# Substitutions in an antibody Fv directed at a DUF6036 domain-containing protein

The starting design was an antibody Fv of 220 residues, modelled against a patch of helices and loop on a DUF6036 domain-containing protein from Myxococcota.

Target sequence: MVNSDFSDLLATFNAHAVEYLVVGAHALAAHGHVRATKDMDVWVRPSAENSTRVLRALAAFGAPLQDLCADDLAGPGLIFQIGVAPVRIDVITAIDGVAFSDAWLDRVEANLGGILVPVLSRHYLIVNKKASGRLQDLADVEWLVKNAR

Starting design: VH: DVQLQESGPSLVKPSQTLSLTCSVTGDSVGRYRWSWIRKFPGNRLEYMGYVNKNGKTGYNPSLKSRISITRDTSKNQYYLDLNSVTTEDTATYYCANNNLDYWGQGTLVTVSA VL: DIVLTQSPATLSVTPGNSVSLSCRASQSVYDELHWYQQKSHESPRLLIKYADTLESGIPSRFSGSGSGTDFTLSINSVETEDFGMYFCQQGLFKLKTFGGGTKLEIK

In silico complex, binder last:
Amino acid sequence: MVNSDFSDLLATFNAHAVEYLVVGAHALAAHGHVRATKDMDVWVRPSAENSTRVLRALAAFGAPLQDLCADDLAGPGLIFQIGVAPVRIDVITAIDGVAFSDAWLDRVEANLGGILVPVLSRHYLIVNKKASGRLQDLADVEWLVKNAR
Amino acid sequence: DVQLQESGPSLVKPSQTLSLTCSVTGDSVGRYRWSWIRKFPGNRLEYMGYVNKNGKTGYNPSLKSRISITRDTSKNQYYLDLNSVTTEDTATYYCANNNLDYWGQGTLVTVSA
Amino acid sequence: DIVLTQSPATLSVTPGNSVSLSCRASQSVYDELHWYQQKSHESPRLLIKYADTLESGIPSRFSGSGSGTDFTLSINSVETEDFGMYFCQQGLFKLKTFGGGTKLEIK
Repeated sequence: MVNSDFSDLLATFNAHAVEYLVVGAHALAAHGHVRATKDMDVWVRPSAENSTRVLRALAAFGAPLQDLCADDLAGPGLIFQIGVAPVRIDVITAIDGVAFSDAWLDRVEANLGGILVPVLSRHYLIVNKKASGRLQDLADVEWLVKNAR
Repeated sequence: DVQLQESGPSLVKPSQTLSLTCSVTGDSVGRYRWSWIRKFPGNRLEYMGYVNKNGKTGYNPSLKSRISITRDTSKNQYYLDLNSVTTEDTATYYCANNNLDYWGQGTLVTVSA
Repeated sequence: DIVLTQSPATLSVTPGNSVSLSCRASQSVYDELHWYQQKSHESPRLLIKYADTLESGIPSRFSGSGSGTDFTLSINSVETEDFGMYFCQQGLFKLKTFGGGTKLEIK
């Protein structure tokens, strides 16, 4: 079940021309590897221009912005959490092993909750999960390799 | 709604440290970024600095060697210390939230011998 | 450092007329430009956020426009309650900056 807050946020990002990629478990689901998850991981381009679009979109969505400004989003390694379990959205500026510009060129579109959204490619999901290297990540790599498209 | 209130001395002598308190109600000092701003007699506003939710700070370069912003989450307060003041530090001092949409009422601090 | 230059420094206007106030940034601040009003004996009041978005509770005679380096605050049909100081502020960085202000006064 896709929570409406997830699709509402992504629709707001689309309306504000935010450059982003769905990553993590929801990206796996878009490639056919569905497993339970409580949160959405959204990777935004860490550039000055895109950061201002993200901030304006988050404001329009109604996210609490009392500890965030645009230059926080332009830097690497930020994680900005919206909401609490069981509906949490993480807006992040970096993932392990992958540059945003490379992933962006290879992005795929998927339907998520009735809207089209850009998703991390299978290739860069594998690269990211190998770089992260946790047991679940390596299990996900094994699945992605065996079910190659 | 968030409310902020400045408190501290209205008169400070040159070379001393100006110390102000911002008391916050309606939200937690520990959850957000908070600001200090001042307005000089000529109506010029100056952003002085901030403290993040994790206690880290950032300061206006013009004040860096003289300014300190700290907080006490158990009292729901944050603080401004400005060292080695001169008459040019005479201003109305405001505390405010990160978005600068909630401000305290301001407190005039005069630096005079 | 981003410098915000406001012009004019003082603007005299007869109530009922319209005015425009200028703010110019030394480098692009994209849409991260906000406008404040400060009347005598009051704290600054947010009017316009993100260059063009009217804050809740602010009269519709106020509007904002611009992006990048050049921004304008417009007041249609100035009312007597509108006289005071107006400041632009960049929110792009954690360390904010303000413009020098424009004083709006009765002609």

Antibody residues are marked HC (heavy chain) or LC (light chain) and numbered sequentially along each chain, and unmarked residues belong to the target. The HC lay against the target loop running from L65 to C69. The LC covered the helical stretches on either side, with CDR-L1 and CDR-L2 near T52 and R56, and CDR-L3 facing the acidic pair D71 and D72.

All structures and changes in binding described here were computed, and none was measured. Each trial was built on, and compared with, the best design up to that point, called the reference.

## Trial 1: LC K94->Y

LC K94, in CDR-L3, formed salt bridges with D71 and D72, made a backbone hydrogen bond to D71 and rested against C69 and D72. With tyrosine in its place, the design came out far behind in the prediction. No reliable complex was obtained, but losing a positive charge beside the acidic pair was a plausible cause.

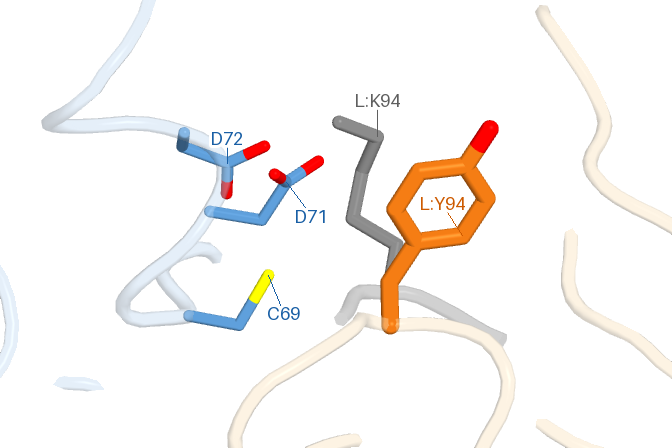
LC K94->Y beside C69, D71 and D72, with the old side chain gray, the new one orange and target residues blue. Only one of the repeated predictions is pictured each time, with dashes for its possible hydrogen bonds; a bond that most other predictions lack is treated as absent in the text.

## Trial 2: HC Y32->D

Aspartate replaced HC Y32, a CDR-H1 residue that lay against Q66. The variant was far inferior by the score and could not be placed with confidence. A short carboxylate probably could not cover Q66 as the ring had, and nearby D67 may have repelled it.

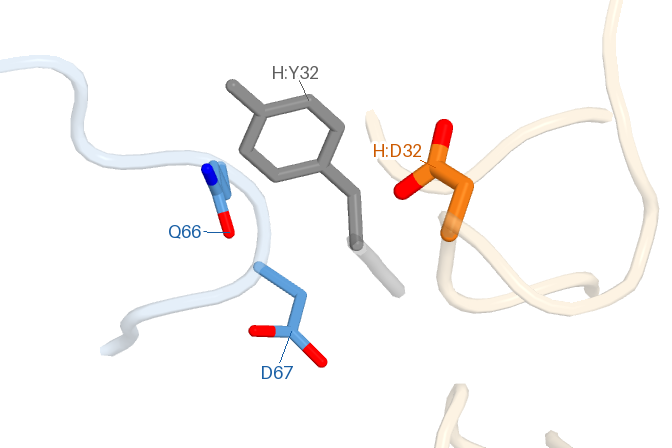
HC Y32->D with target residues Q66 and D67.

## Trial 3: HC K53->P

HC K53, which packed against D67 from CDR-H2, became proline. This was predicted to diminish binding greatly, and the starting design remained the reference. The binding mode was uncertain. Proline removed a positive charge and a backbone NH, and it may also have distorted the CDR.

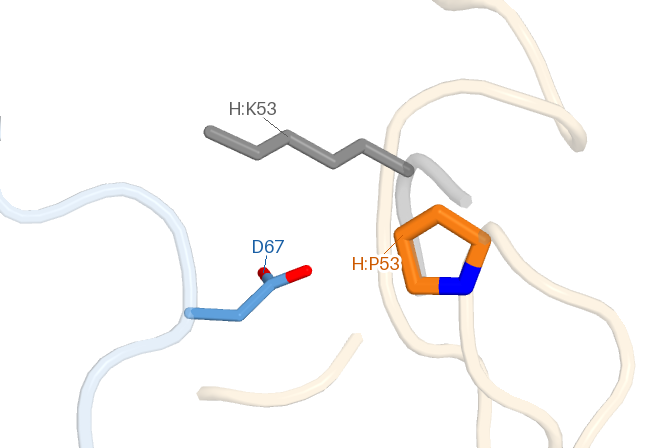
HC K53->P next to target residue D67.

## Trial 4: HC N99->L

In CDR-H3, HC N99 only grazed L65 and Q66. Substituting leucine put the design ahead in the prediction, and it became the reference. The leucine packed against both residues. Being similar in size to asparagine but nonpolar, it was probably a better partner for L65 and the aliphatic part of Q66.

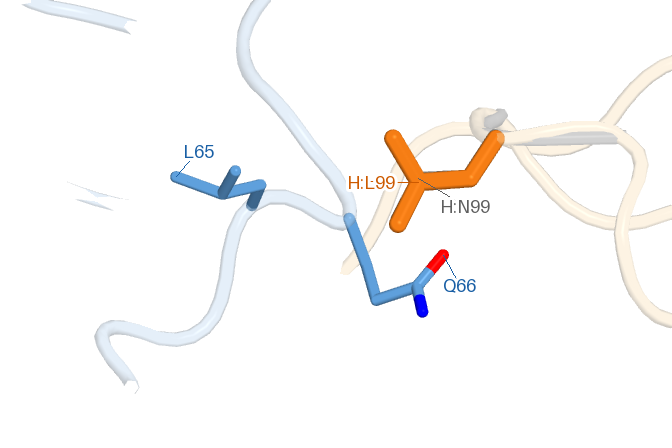
HC N99->L with target residues L65 and Q66.

## Trial 5: LC L92->Y

Tyrosine was tried in place of LC L92, whose main chain hydrogen-bonded to that of D71 from CDR-L3. The variant came out about level, and the reference was kept. The tyrosine preserved that bond, packed against A48, T52, A70 and D71, and hydrogen-bonded to S51. These added contacts did not explain the lack of gain.

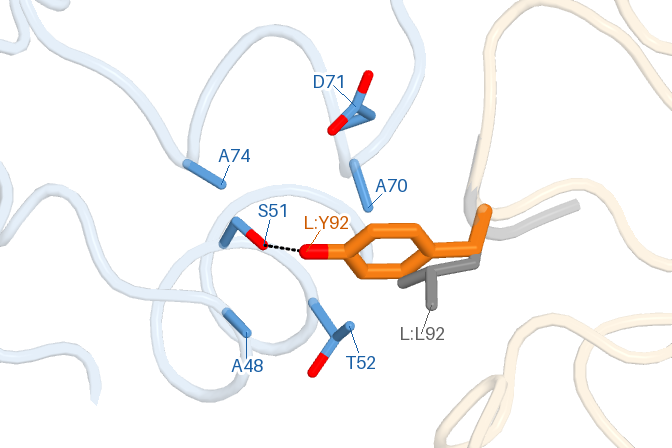
LC L92->Y among A48, S51, T52, A70, D71 and A74.

## Trial 6: HC Y32->L, HC L99->W and LC L92->D

In the reference, HC Y32 touched Q66, HC L99 touched L65 and Q66, and LC L92 shared a backbone hydrogen bond with D71. Changing them to leucine, tryptophan and aspartate, respectively, left the design far inferior by the score, with no dependable pose. The lost tyrosine ring, crowding by tryptophan or repulsion from D71 could each have contributed, and their effects could not be separated.

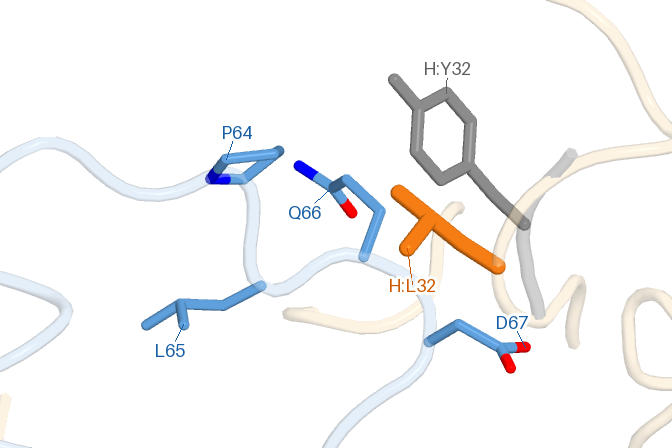
HC Y32->L near P64, L65, Q66 and D67, with the variant overlaid on the earlier design's pose.

## Trial 7: LC F93->K

LC F93, in CDR-L3, rested against D71. Its replacement by lysine was predicted to boost binding and was carried forward alongside HC L99. The lysine still packed against D71 and added a salt bridge to it, suggesting that a flexible cation suited this acidic surface better than an aromatic ring did.

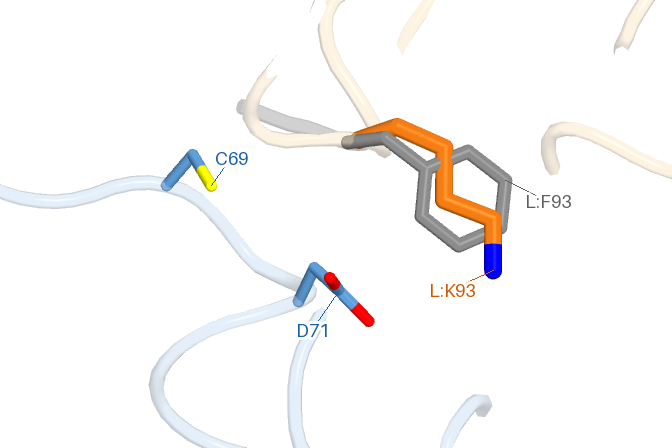
LC F93->K with target residues C69 and D71.

## Trial 8: LC E32->L

Leucine replaced LC E32, a CDR-L1 residue in contact with T52. Predicted binding was essentially unchanged, so the reference stood. The leucine reached L55 and R56 as well as T52, and LC D31 and LC K94 gained contacts. However, HC R33 lost a salt bridge and a hydrogen bond to D67, and LC K93 lost its salt bridge to D71. Gains and losses may have cancelled.

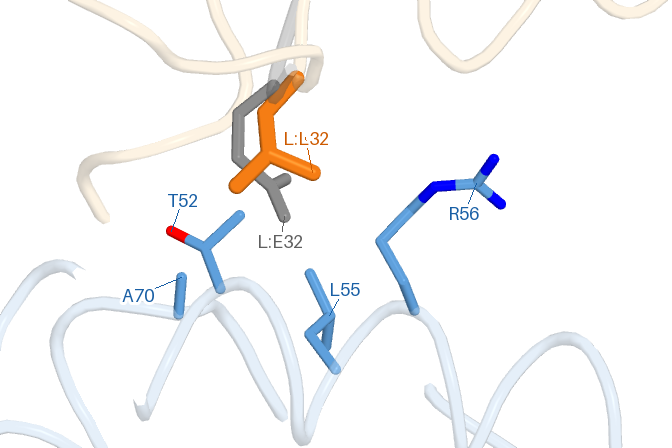
LC E32->L beside T52, L55, R56 and A70.

## Trial 9: LC K93->G

LC K93, which packed against D71 and paired with its charge, was reduced to glycine. The variant came out behind in the prediction and was dropped. Glycine barely reached C69 and D71. Taken with the phenylalanine result, this suggested that a side chain offering both packing and positive charge was useful here.

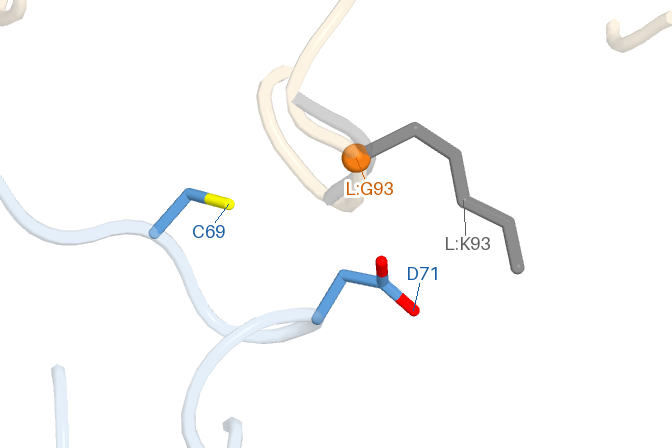
LC K93->G with target residues C69 and D71.

## Trial 10: LC L92->Y

LC L92, still bonded through its backbone to D71, was again changed to tyrosine, now next to LC K93. The variant was inferior by the score and was not kept. The tyrosine retained the backbone bond and packed against T52, A70 and D71, but made no hydrogen bond to S51. LC K94 gained packing on D72, whereas LC E32 lost contact with T52, so the ring may have competed with the glutamate for room.

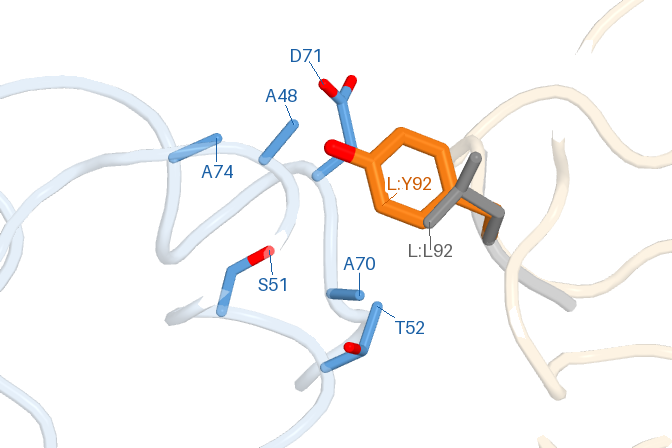
LC L92->Y with A48, S51, T52, A70, D71 and A74.

## Trial 11: HC N52->S, LC E32->L and LC L92->Y

HC N52, in CDR-H2, only brushed D67, while LC E32 touched T52 and LC L92 bonded to the D71 backbone. Introduced together, serine, leucine and tyrosine at these respective positions came out ahead in the prediction, and all three entered the reference.

HC S52 remained marginal to the interface. LC L32 packed against T52, L55 and R56. LC Y92 packed against A48, A70 and D71, hydrogen-bonded to S51 and made main-chain bonds with A70 and D71. LC K94 gained contacts with the acidic pair, although LC K93 lost its salt bridge. Neither LC substitution had helped alone, so the leucine may have let the tyrosine settle better, but a contribution from HC S52 could not be excluded.

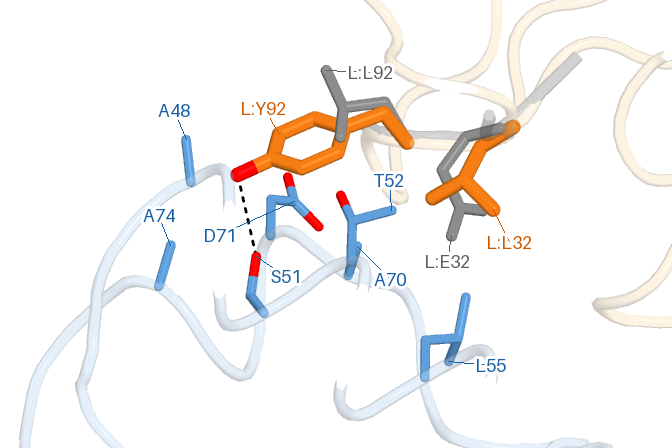
LC L92->Y and LC E32->L among A48, S51, T52, L55, A70, D71 and A74.

## Trial 12: LC Y50->P

Proline replaced LC Y50, which lay against R56 from CDR-L2. The substitution was predicted to diminish binding and was set aside. Proline still packed against R56, but LC L32 no longer did. The broad tyrosine ring may have held the arginine where the leucine could also reach it.

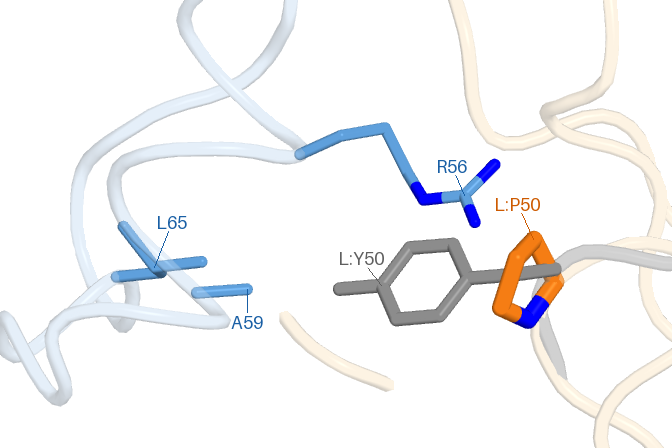
LC Y50->P near R56, A59 and L65.

## Trial 13: LC K94->Q

LC K94, salt-bridged to D71 and D72, became glutamine. The design was inferior by the score, and lysine was retained. Glutamine kept the packing against C69 and D72 and hydrogen-bonded to D72, but the salt bridges and the backbone bond to D71 disappeared. LC Y92 also lost its backbone bond with A70, and LC K93 its packing on D71. As with tyrosine at this position, the missing charge was a likely cause.

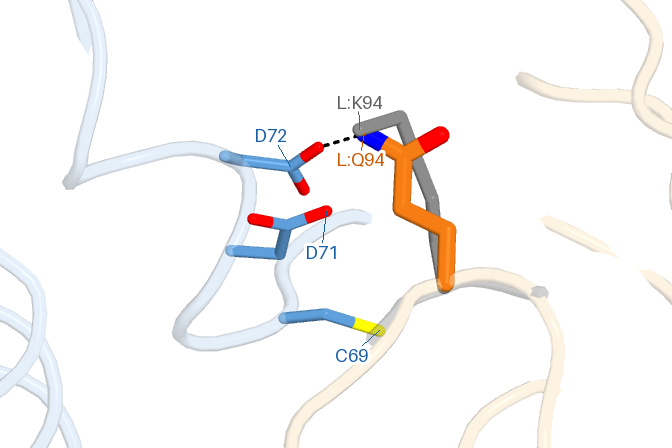
LC K94->Q beside C69, D71 and D72.

## Trial 14: HC N97->Y, HC D101->S and LC Y50->I

In CDR-H3, HC N97 hydrogen-bonded to Q66 and HC D101 had no consistent target contact, while LC Y50 packed against R56. With tyrosine, serine and isoleucine in their respective places, the design fell far behind in the prediction. No trustworthy pose emerged. Disruption at Q66, at R56 or within CDR-H3 was possible, but no single substitution could be blamed.

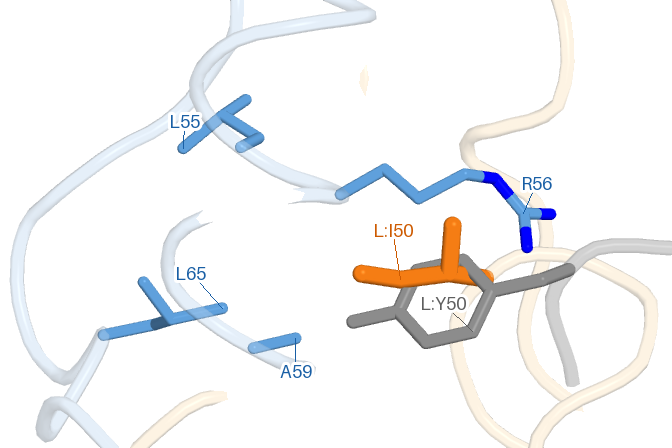
LC Y50->I with L55, R56, A59 and L65.

## Trial 15: HC R33->K

HC R33, in CDR-H1, hydrogen-bonded to Q66 and D67, packed against D67 and formed salt bridges with D67 and D72. Exchanging it for lysine was predicted to diminish binding sharply, and the complex could not be modelled confidently. Because the charge was conserved, the reach and branched hydrogen bonding of the guanidinium group probably mattered.

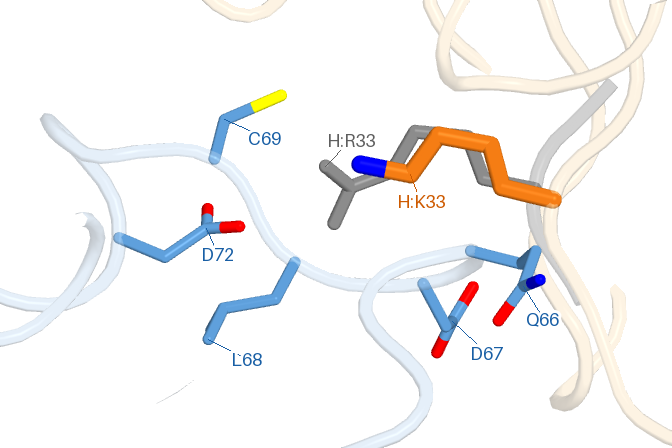
HC R33->K among Q66, D67, L68, C69 and D72.

## Trial 16: LC Y50->G

LC Y50, still resting on R56, was changed to glycine. The variant was far inferior by the score, leaving the reference unchanged. Glycine scarcely touched R56, and LC L32 lost its packing there, although LC Y92 gained contact with T52. The larger penalty than with proline, which had kept its own contact, suggested that covering R56 was important.

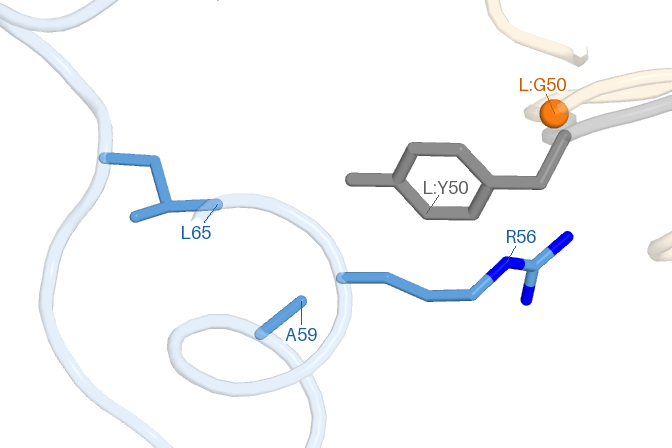
LC Y50->G near R56, A59 and L65.

## The final design and what the predictions favored

The best design was that of trial 11, carrying HC N52->S, HC N99->L, LC E32->L, LC L92->Y and LC F93->K. It came out far ahead of the start in the prediction, and its interface was modelled with confidence.

Final design: VH: DVQLQESGPSLVKPSQTLSLTCSVTGDSVGRYRWSWIRKFPGNRLEYMGYVSKNGKTGYNPSLKSRISITRDTSKNQYYLDLNSVTTEDTATYYCANNLLDYWGQGTLVTVSA VL: DIVLTQSPATLSVTPGNSVSLSCRASQSVYDLLHWYQQKSHESPRLLIKYADTLESGIPSRFSGSGSGTDFTLSINSVETEDFGMYFCQQGYKKLKTFGGGTKLEIK

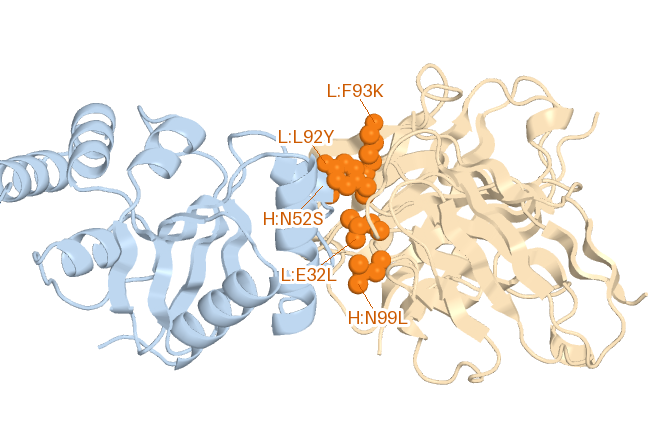
The whole final complex, with the target pale blue, the binder pale orange and side chains that differ from the start as orange spheres.

The predictions favored positive side chains facing the target's D67, D71 and D72, specifically arginine at HC 33 and lysines at LC 93 and LC 94. Along L65 and Q66, they favored nonpolar leucine at HC 99 and retention of HC Y32. HC K53, HC N97 and HC N98 supplied further hydrogen bonds to this loop, although the last was never varied. On the helical surface, the predictions favored the LC Y50 ring against R56, together with LC L32 and LC Y92, which helped only when introduced jointly and with HC S52.

The substitutions to avoid were neutral residues at LC 94, glycine at LC 93, glycine or proline at LC 50, aspartate at HC 32, proline at HC 53 and even the conservative lysine at HC 33. Added packing did not reliably improve predicted binding, so the contacts a new side chain made had to be weighed against those its neighbours lost.